The target is EsiB, a bacterial protein that binds secretory immunoglobulin A; the sequence here may be just one domain. The site is a mostly helical surface, with aromatic and aliphatic side chains bordered by charged ones.

Target sequence: MRNFMRTTLLACVLSLCPVASGSAGPVEDGTLAFVRGDYATALRLLRPLAEQGDAKAQFNLGVMYVRGAGVPRDHVVAHKWLNLAANRYPASEENWRIKTTKLRKVIATLMTPAQIAEAQRLAREWKPKKK

The starting design is an 86-residue minibinder: MKFREELEELRKLIEETEMDETERKQAEKKLRELEQAIAEGEGSGPATREEIRRMIRKLMVQLKAPLFQQKIYNNLLKELEEDIKQ

In silico complex, binder last:
């Protein structure tokens, strides 16, 4: 295998070059866009999935709000998305439910009681969008 | 055989990536389908080779995305816990 072709293939996978075709799926593509620093693409792919209730997308969107990656930093919105994600992982992904719950609790230590109450209210009022 | 290094990388990813039994069976099935497509496509034109590259890229991304998500979690949690200690 020629090194240039192999390197180019991996770069395309990590850069979301093949968004139109050959993509693995929007959650996976959004995650890789986030890792590559392409936050505009990450939000475009992840936000609709998070609004539809995909736990992995909700987790990634929550992390973006923790860091202020592509969005202004907002612990209230981050806590909301992490709370929703923790309640929506399938049983086969209990390890991610536990990890997501831990991250949410760590973020909560940086929030006032009023901020936590607001985040909890937003999570209670949230409804998945229809496809 | 073409794409041998890519196939070996995919096998290592399947073996090394944490996944449940159902996910592993699905990944192994996709790898077998990819190997068959490569074997049947020997001597075929550029369009067939490009389709095979798309299949490789798709499976590679599917296997690597959980690893990147784990790294995102680990790094962020470590950063936050260190910030809290300071």
């Amino acid at each position: 295998m020629r090194n240039f072709m192999r390197t180019t293939l991996l770069a395309c996978v990590l850069s979301l070059c093949p968004v139109a075709s050959g993509s693995a799926g929007p959650v996976e593509d959004g995650t890789l866009a986030f890792v590559r620093g392409d936050y505009a693409t990450a939000l475009r792919l992840l936000r609709p999935l998070a609004e539809q209730g995909d736990a992995k997308a909700q987790f990634n969107l929550g992390v973006m709000y923790v860091r202020g990656a592509g969005v202004p930093r907002d612990h209230v919105v981050a806590h909301k998305w992490l709370n929703l994600a923790a309640n929506r992982y399938p049983a086969s992904e209990e390890n991610w439910r536990i990890k997501t719950t831990k991250l949410r609790k760590v973020i909560a230590t940086l929030m006032t009681p009023a901020q936590i109450a607001e985040a909890q209210r937003l999570a209670r009022e949230w409804k998945p969008k229809k496809k | 055989m073409k794409f041998r290094e890519e196939l070996e990388e995919l096998r290592k990813l399947i073996e090394e990536t944490e996944m449940d039994e159902t996910e592993r069976k699905q990944a192994e099935k996709k790898l077998r389908e990819l190997e068959q497509a490569i074997a049947e496509g020997e001597g075929s034109g550029p369009a067939t080779r490009e389709e095979i590259r798309r299949m490789i890229r798709k499976l590679m991304v599917q296997l690597k995305a959980p690893l990147f998500q784990q790294k995102i979690y680990n790094n962020l949690l470590k950063e936050l816990e260190e910030d809290i200690k300071q």

All structures and binding effects here come from computed models of the complex, with nothing measured. The binder docks mainly through its third helix. Each mutant is made from, and compared with, the best design so far, called the parent sequence.

## Mutant 1: positions 72 and 76

With Ile72 to Lys and Leu76 to Phe, predicted affinity decreases sharply. Ile72 originally rests on target Phe34, Val35 and Val63, and Leu76 on target Val63, Val66, Arg67 and Leu103. The mutant has no reliable pose; buried charge or crowding could be responsible.

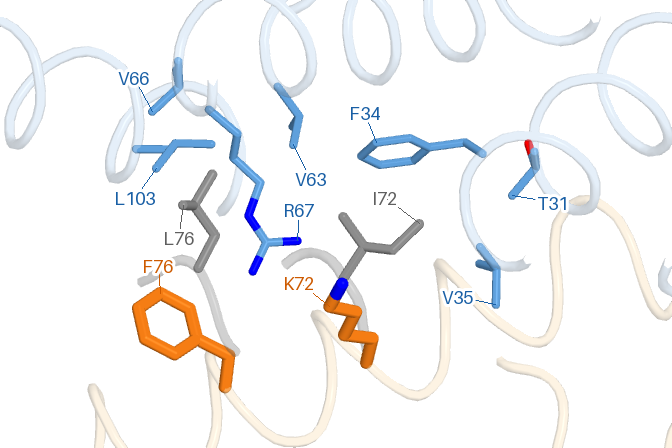
Ile72 to Lys and Leu76 to Phe overlaid on the parent pose, with old side chains gray, new ones orange, and target residues including Phe34 and Val63 blue. These views use one predicted model apiece and draw its polar contacts as dashes; a bond that most other predictions lack is treated as absent in the text.

## Mutant 2: positions 69 and 73

With Gln69 to Ile and Tyr73 to Leu introduced, modelled affinity falls steeply. Both original residues lie against target Phe59 and Trp96. Docking becomes uncertain, perhaps because branched aliphatic side chains cover those rings poorly.

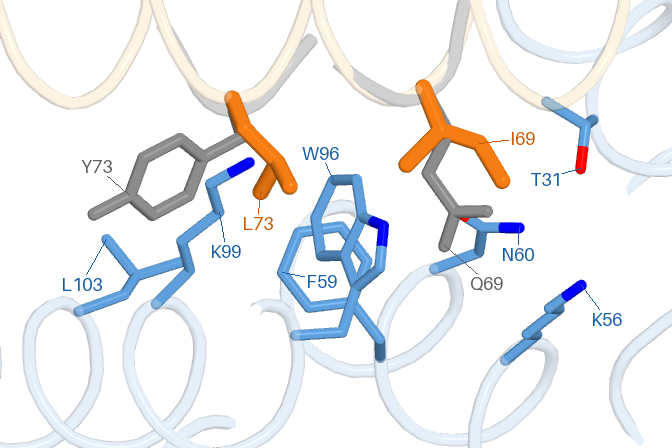
Gln69 to Ile and Tyr73 to Leu on the parent pose, near target Phe59 and Trp96.

## Mutant 3: positions 62 and 69

With Gln62 to Lys and Gln69 to Arg, the binder is expected to bind about as before. Position 62 trades a hydrogen bond to the target's Ala24 backbone for a salt bridge with its Glu28. Arg69 retains the aromatic contacts but approaches target Lys56, where repulsion may offset any gain. Neither replacement is kept.

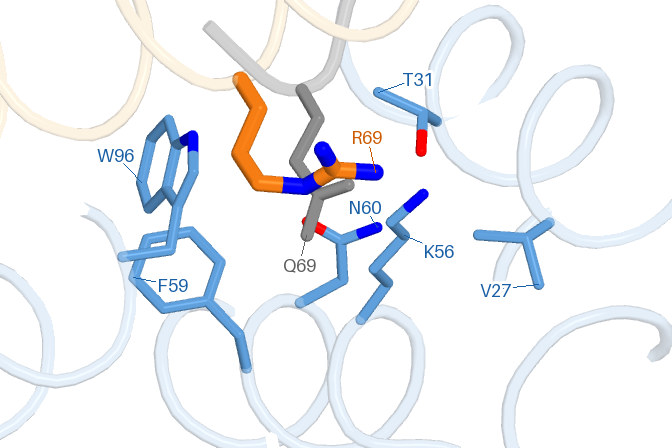
Gln69 to Arg beside target Lys56, Phe59 and Trp96.

## Mutant 4: positions 57 and 62

Arg57 to Phe with Gln62 to Leu gives a looser predicted hold than the parent sequence. Arg57 only grazes target Gly22, while leucine cannot reproduce Gln62's hydrogen bond. Without a dependable pose, the cause stays unclear.

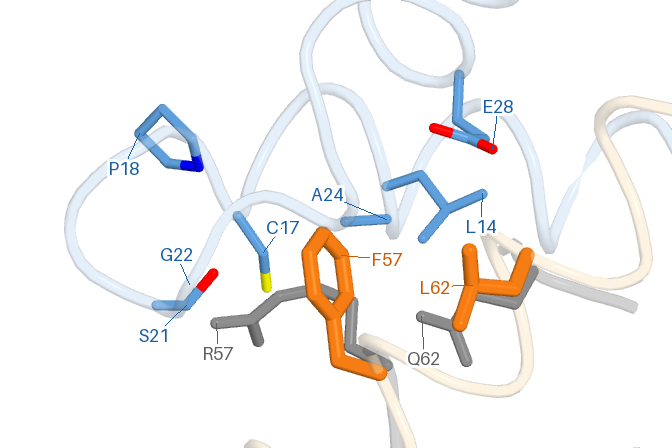
Arg57 to Phe and Gln62 to Leu near target Gly22 and Ala24.

## Mutant 5: positions 61, 68 and 69

Combining Val61 to Ile, Phe68 to Gly and Gln69 to Arg greatly decreases computed affinity. No convincing pose emerges. Glycine removes the ring covering target Leu32 and Val35 and tends to destabilize helices, making it the likeliest culprit, though it is not tested alone.

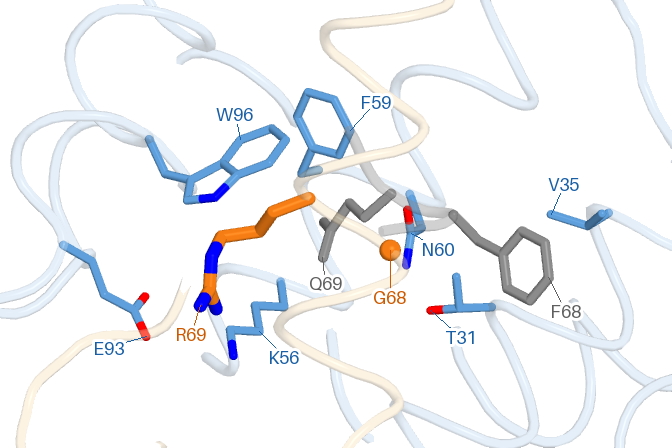
Phe68 to Gly and Gln69 to Arg on the parent pose, near target Val35 and Phe59.

## Mutant 6: positions 70 and 73

Once Gln70 to Glu and Tyr73 to Lys are introduced, predicted affinity falls a long way. Gln70 originally hydrogen-bonds to target Lys99, and Tyr73 lies against target Phe59, Trp96 and Lys99. The mutant cannot be placed confidently; lysine probably suits this aromatic, positively bordered patch poorly.

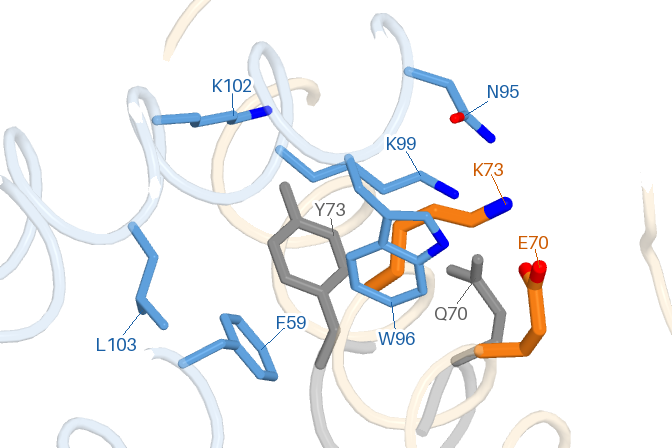
Gln70 to Glu and Tyr73 to Lys on the parent pose, near target Trp96 and Lys99.

## Mutant 7: positions 61, 64 and 80

With Val61 to Phe, Lys64 to Tyr and Leu80 to Met, the binder is predicted to bind less avidly. In the parent, Val61 touches target Ala24, Glu28 and Leu32, Leu80 touches target Val66, Val106 and Ile107, and Lys64 has no steady partner. Either patch may be disturbed, but the new pose is too uncertain to tell.

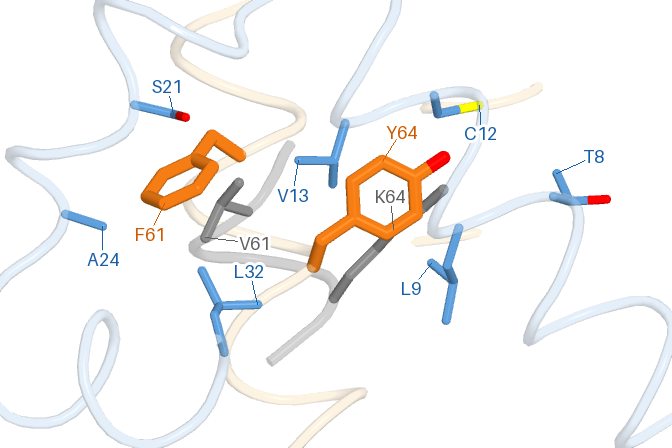
Val61 to Phe and Lys64 to Tyr with target Ser21, Ala24 and Leu32.

## Mutant 8: positions 6, 49 and 65

Glu6 to Leu, Arg49 to Met and Ala65 to Glu loosen the modelled hold. Only Ala65 has a steady target contact, with Glu28. Repulsion between glutamates is plausible, although there is no reliable pose to confirm it.

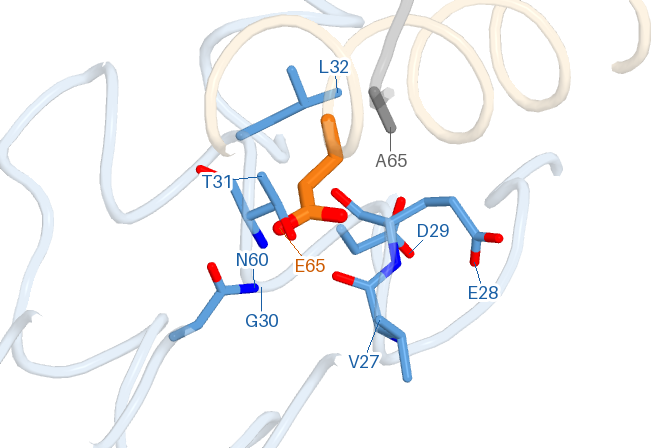
Ala65 to Glu on the parent pose, beside target Glu28 and Thr31.

## Mutant 9: positions 76 and 79

With Leu76 to Ala and Glu79 to Phe, predicted affinity increases. Ala76 keeps target Val63 and Leu103 but releases Val66 and Arg67. Phe79 covers those two and target Arg73, giving up the glutamate's salt bridge to Arg67. The pose shifts, and binder Asp83 pairs with target Arg73. The smaller residue may make room for the ring, and both replacements enter the parent sequence.

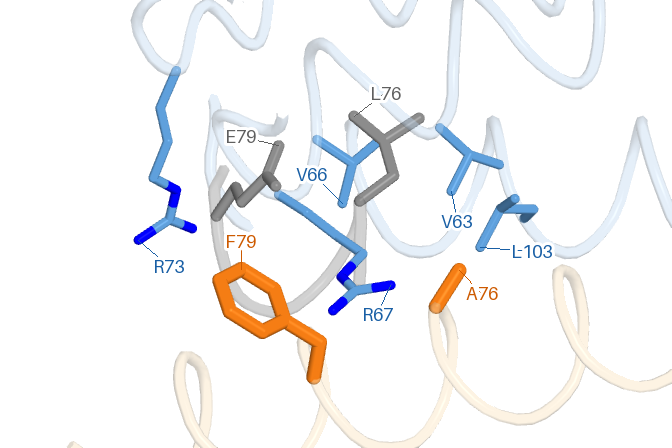
Leu76 to Ala and Glu79 to Phe near target Val66, Arg67 and Arg73, with the old binder laid onto the new pose.

## Mutant 10: positions 65 and 80

With Ala65 to Met and Leu80 to Gln introduced, computed affinity holds roughly steady. Met65 additionally reaches target Thr31, while Gln80 keeps leucine's neighbours and hydrogen-bonds to target Arg73. Burying a polar group may cancel these gains. The parent sequence stays.

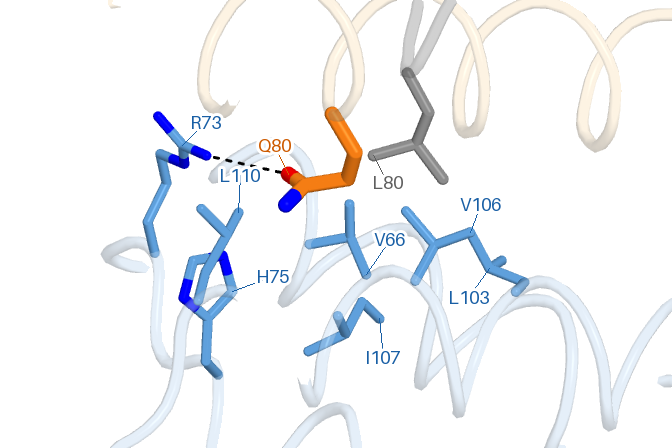
Leu80 to Gln among target Val66, Arg73, Val106 and Ile107.

## Mutant 11: positions 10 and 73

With Leu10 to Gly and Tyr73 to Phe, the binder is expected to bind more avidly. Position 10, in the first helix, has no steady target contact either way. Phe73 keeps target Phe59, Trp96 and Lys99, and binder Leu77 regains a contact with target Lys102. Losing the hydroxyl may ease burial, but the contacts do not settle it. Both replacements carry forward.

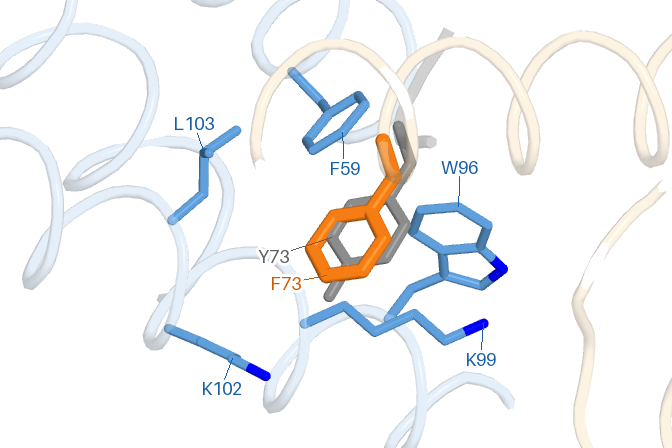
Tyr73 to Phe against target Phe59, Trp96 and Lys99.

## Mutant 12: positions 68 and 73

Phe68 to Lys with Phe73 to Trp leaves the predicted hold far looser. Both positions keep their neighbours, and Trp73 even adds target Lys102 and a hydrogen bond to the target's Lys99 backbone. However, the pose shifts and binder Glu23 loses a salt bridge to that Lys99. Charge against target Leu32 and Val35, or an oversized ring, may be to blame.

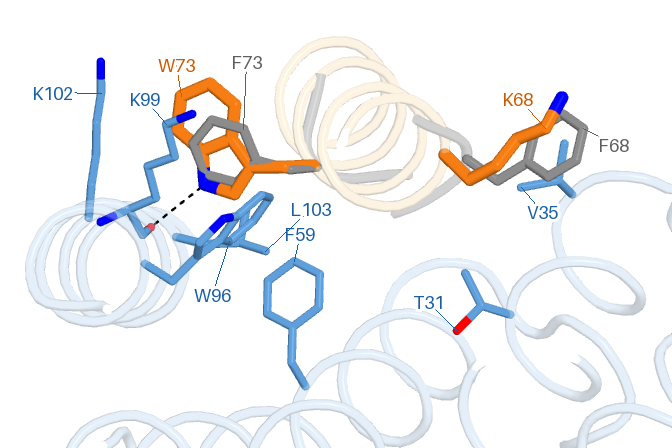
Phe68 to Lys and Phe73 to Trp near target Val35, Trp96 and Lys99.

## Mutant 13: positions 69 and 72

For Gln69 to Ser with Ile72 to Tyr, modelled affinity decreases. Ser69 no longer reaches target Phe59. Tyr72 hydrogen-bonds to the target's Phe34 backbone but leaves its Val35 and Val63, suggesting that the new bond cannot repay the lost packing.

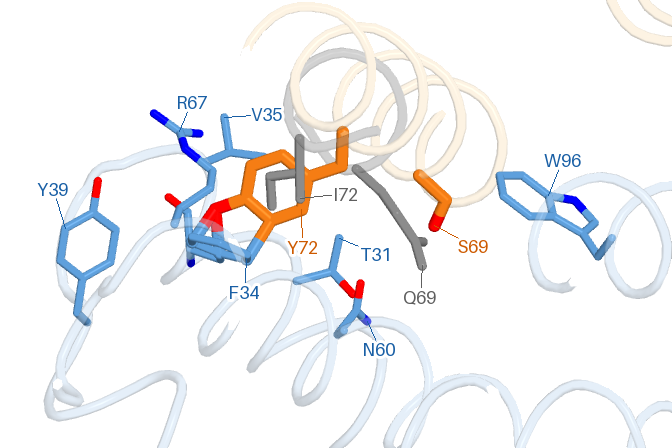
Gln69 to Ser and Ile72 to Tyr near target Phe34, Val35 and Trp96.

## Mutant 14: positions 68, 69 and 75

With Phe68 to Trp, Gln69 to Met and Asn75 to Ser introduced, predicted affinity rises. Trp68 adds target Glu28 to its packing partners, and Met69 adds target Thr31 and Lys56. Ser75 hydrogen-bonds to target Arg67, which asparagine only brushed. Broader nonpolar coverage probably helps, though the contributions cannot be separated. All three are kept.

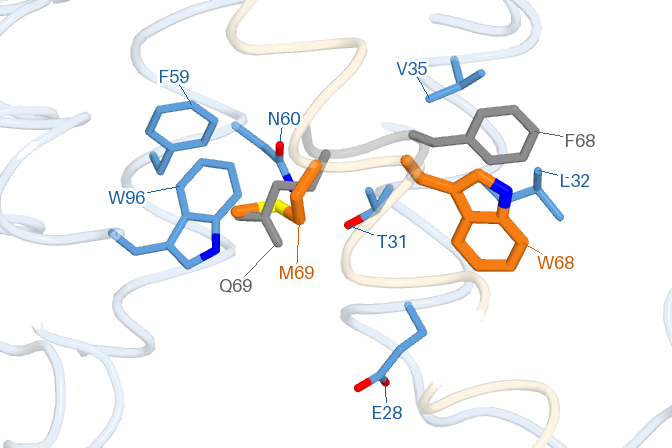
Phe68 to Trp and Gln69 to Met against target Glu28, Leu32, Phe59 and Trp96.

## Mutant 15: positions 26, 62 and 77

With Gln26 to Ala, Gln62 to Lys and Leu77 to Glu, the binder is predicted to bind less avidly. Positions 26 and 62 have no steady target contact here. Position 77 exchanges packing against target Lys102 and Leu103 for a salt bridge to that lysine, and binder Phe79 loses target Val66 and Arg73. The packing seems worth more than the charge pair.

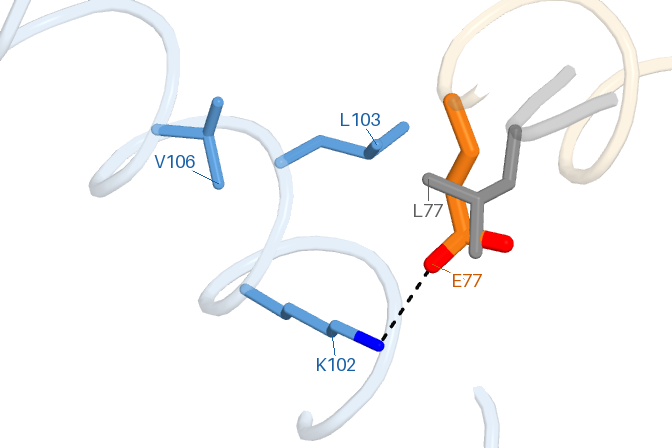
Leu77 to Glu beside target Lys102, Leu103 and Val106.

## Mutant 16: positions 61 and 83

Val61 to Ile with Asp83 to Asn gives a looser computed hold. Ile61 touches target Ala24 and Glu28 just as valine does. Neutral Asn83 forfeits the salt bridge to target Arg73, a plausible cost.

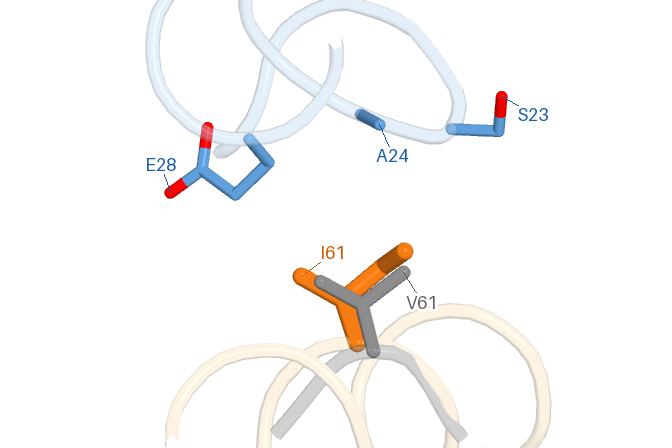
Val61 to Ile near target Ala24 and Glu28, with the old binder laid onto the new pose.

## Mutant 17: positions 12 and 61

With Lys12 to Arg and Val61 to Ile, predicted affinity decreases. Position 12 has no steady target contact and Ile61 keeps the same partners, so the contacts offer no explanation. Suspicion falls on the recurring isoleucine, though it never appears alone.

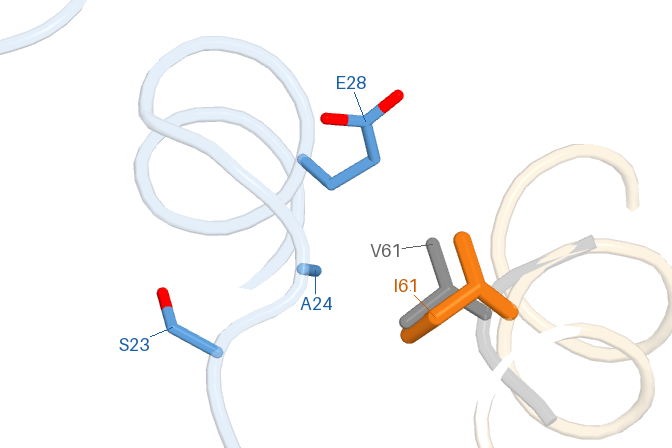
Val61 to Ile beside target Ser23, Ala24 and Glu28.

## What the predictions favor

The best design is mutant 14, predicted to bind far better than the start. It carries Leu10 to Gly, Phe68 to Trp, Gln69 to Met, Tyr73 to Phe, Asn75 to Ser, Leu76 to Ala and Glu79 to Phe.

Final sequence: MKFREELEEGRKLIEETEMDETERKQAEKKLRELEQAIAEGEGSGPATREEIRRMIRKLMVQLKAPLWMQKIFNSALKFLEEDIKQ

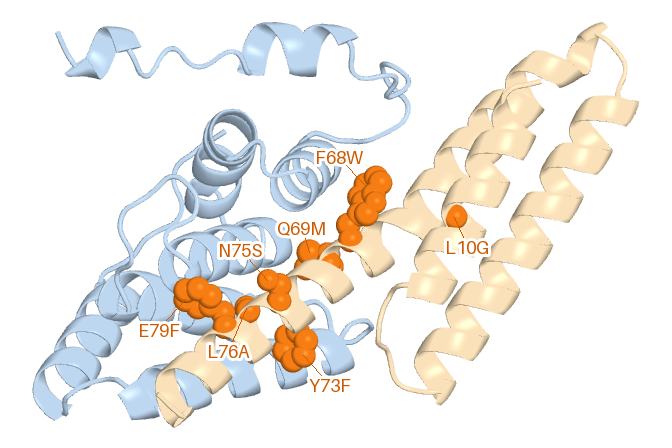
The final complex, with the target pale blue, the binder pale orange and side chains that differ from the start as orange spheres.

The predictions favor a continuous nonpolar face on the binder's third helix. That means an aromatic at 68 over target Leu32 and Val35, and isoleucine at 72 against target Phe34 and Val63. A long side chain such as methionine at 69 joins phenylalanine at 73 on target Phe59 and Trp96. Further along, small Ala76 accompanies Phe79 near target Val66, while Leu77 and Leu80 cover target Leu103, with glutamine apparently tolerated at 80.

Around that face, the models favor polar partners for the target's basic residues: binder Glu23 and Gln70 for Lys99, binder Ser75 for Arg67, and binder Asp83 for Arg73. Since replacements come in groups, individual warnings are inferences. Still, the predictions argue against lysine at 68, 72 or 73, glycine at 68, glutamate at 65 or 77, enlarging Val61, and trading established packing for a lone hydrogen bond or salt bridge.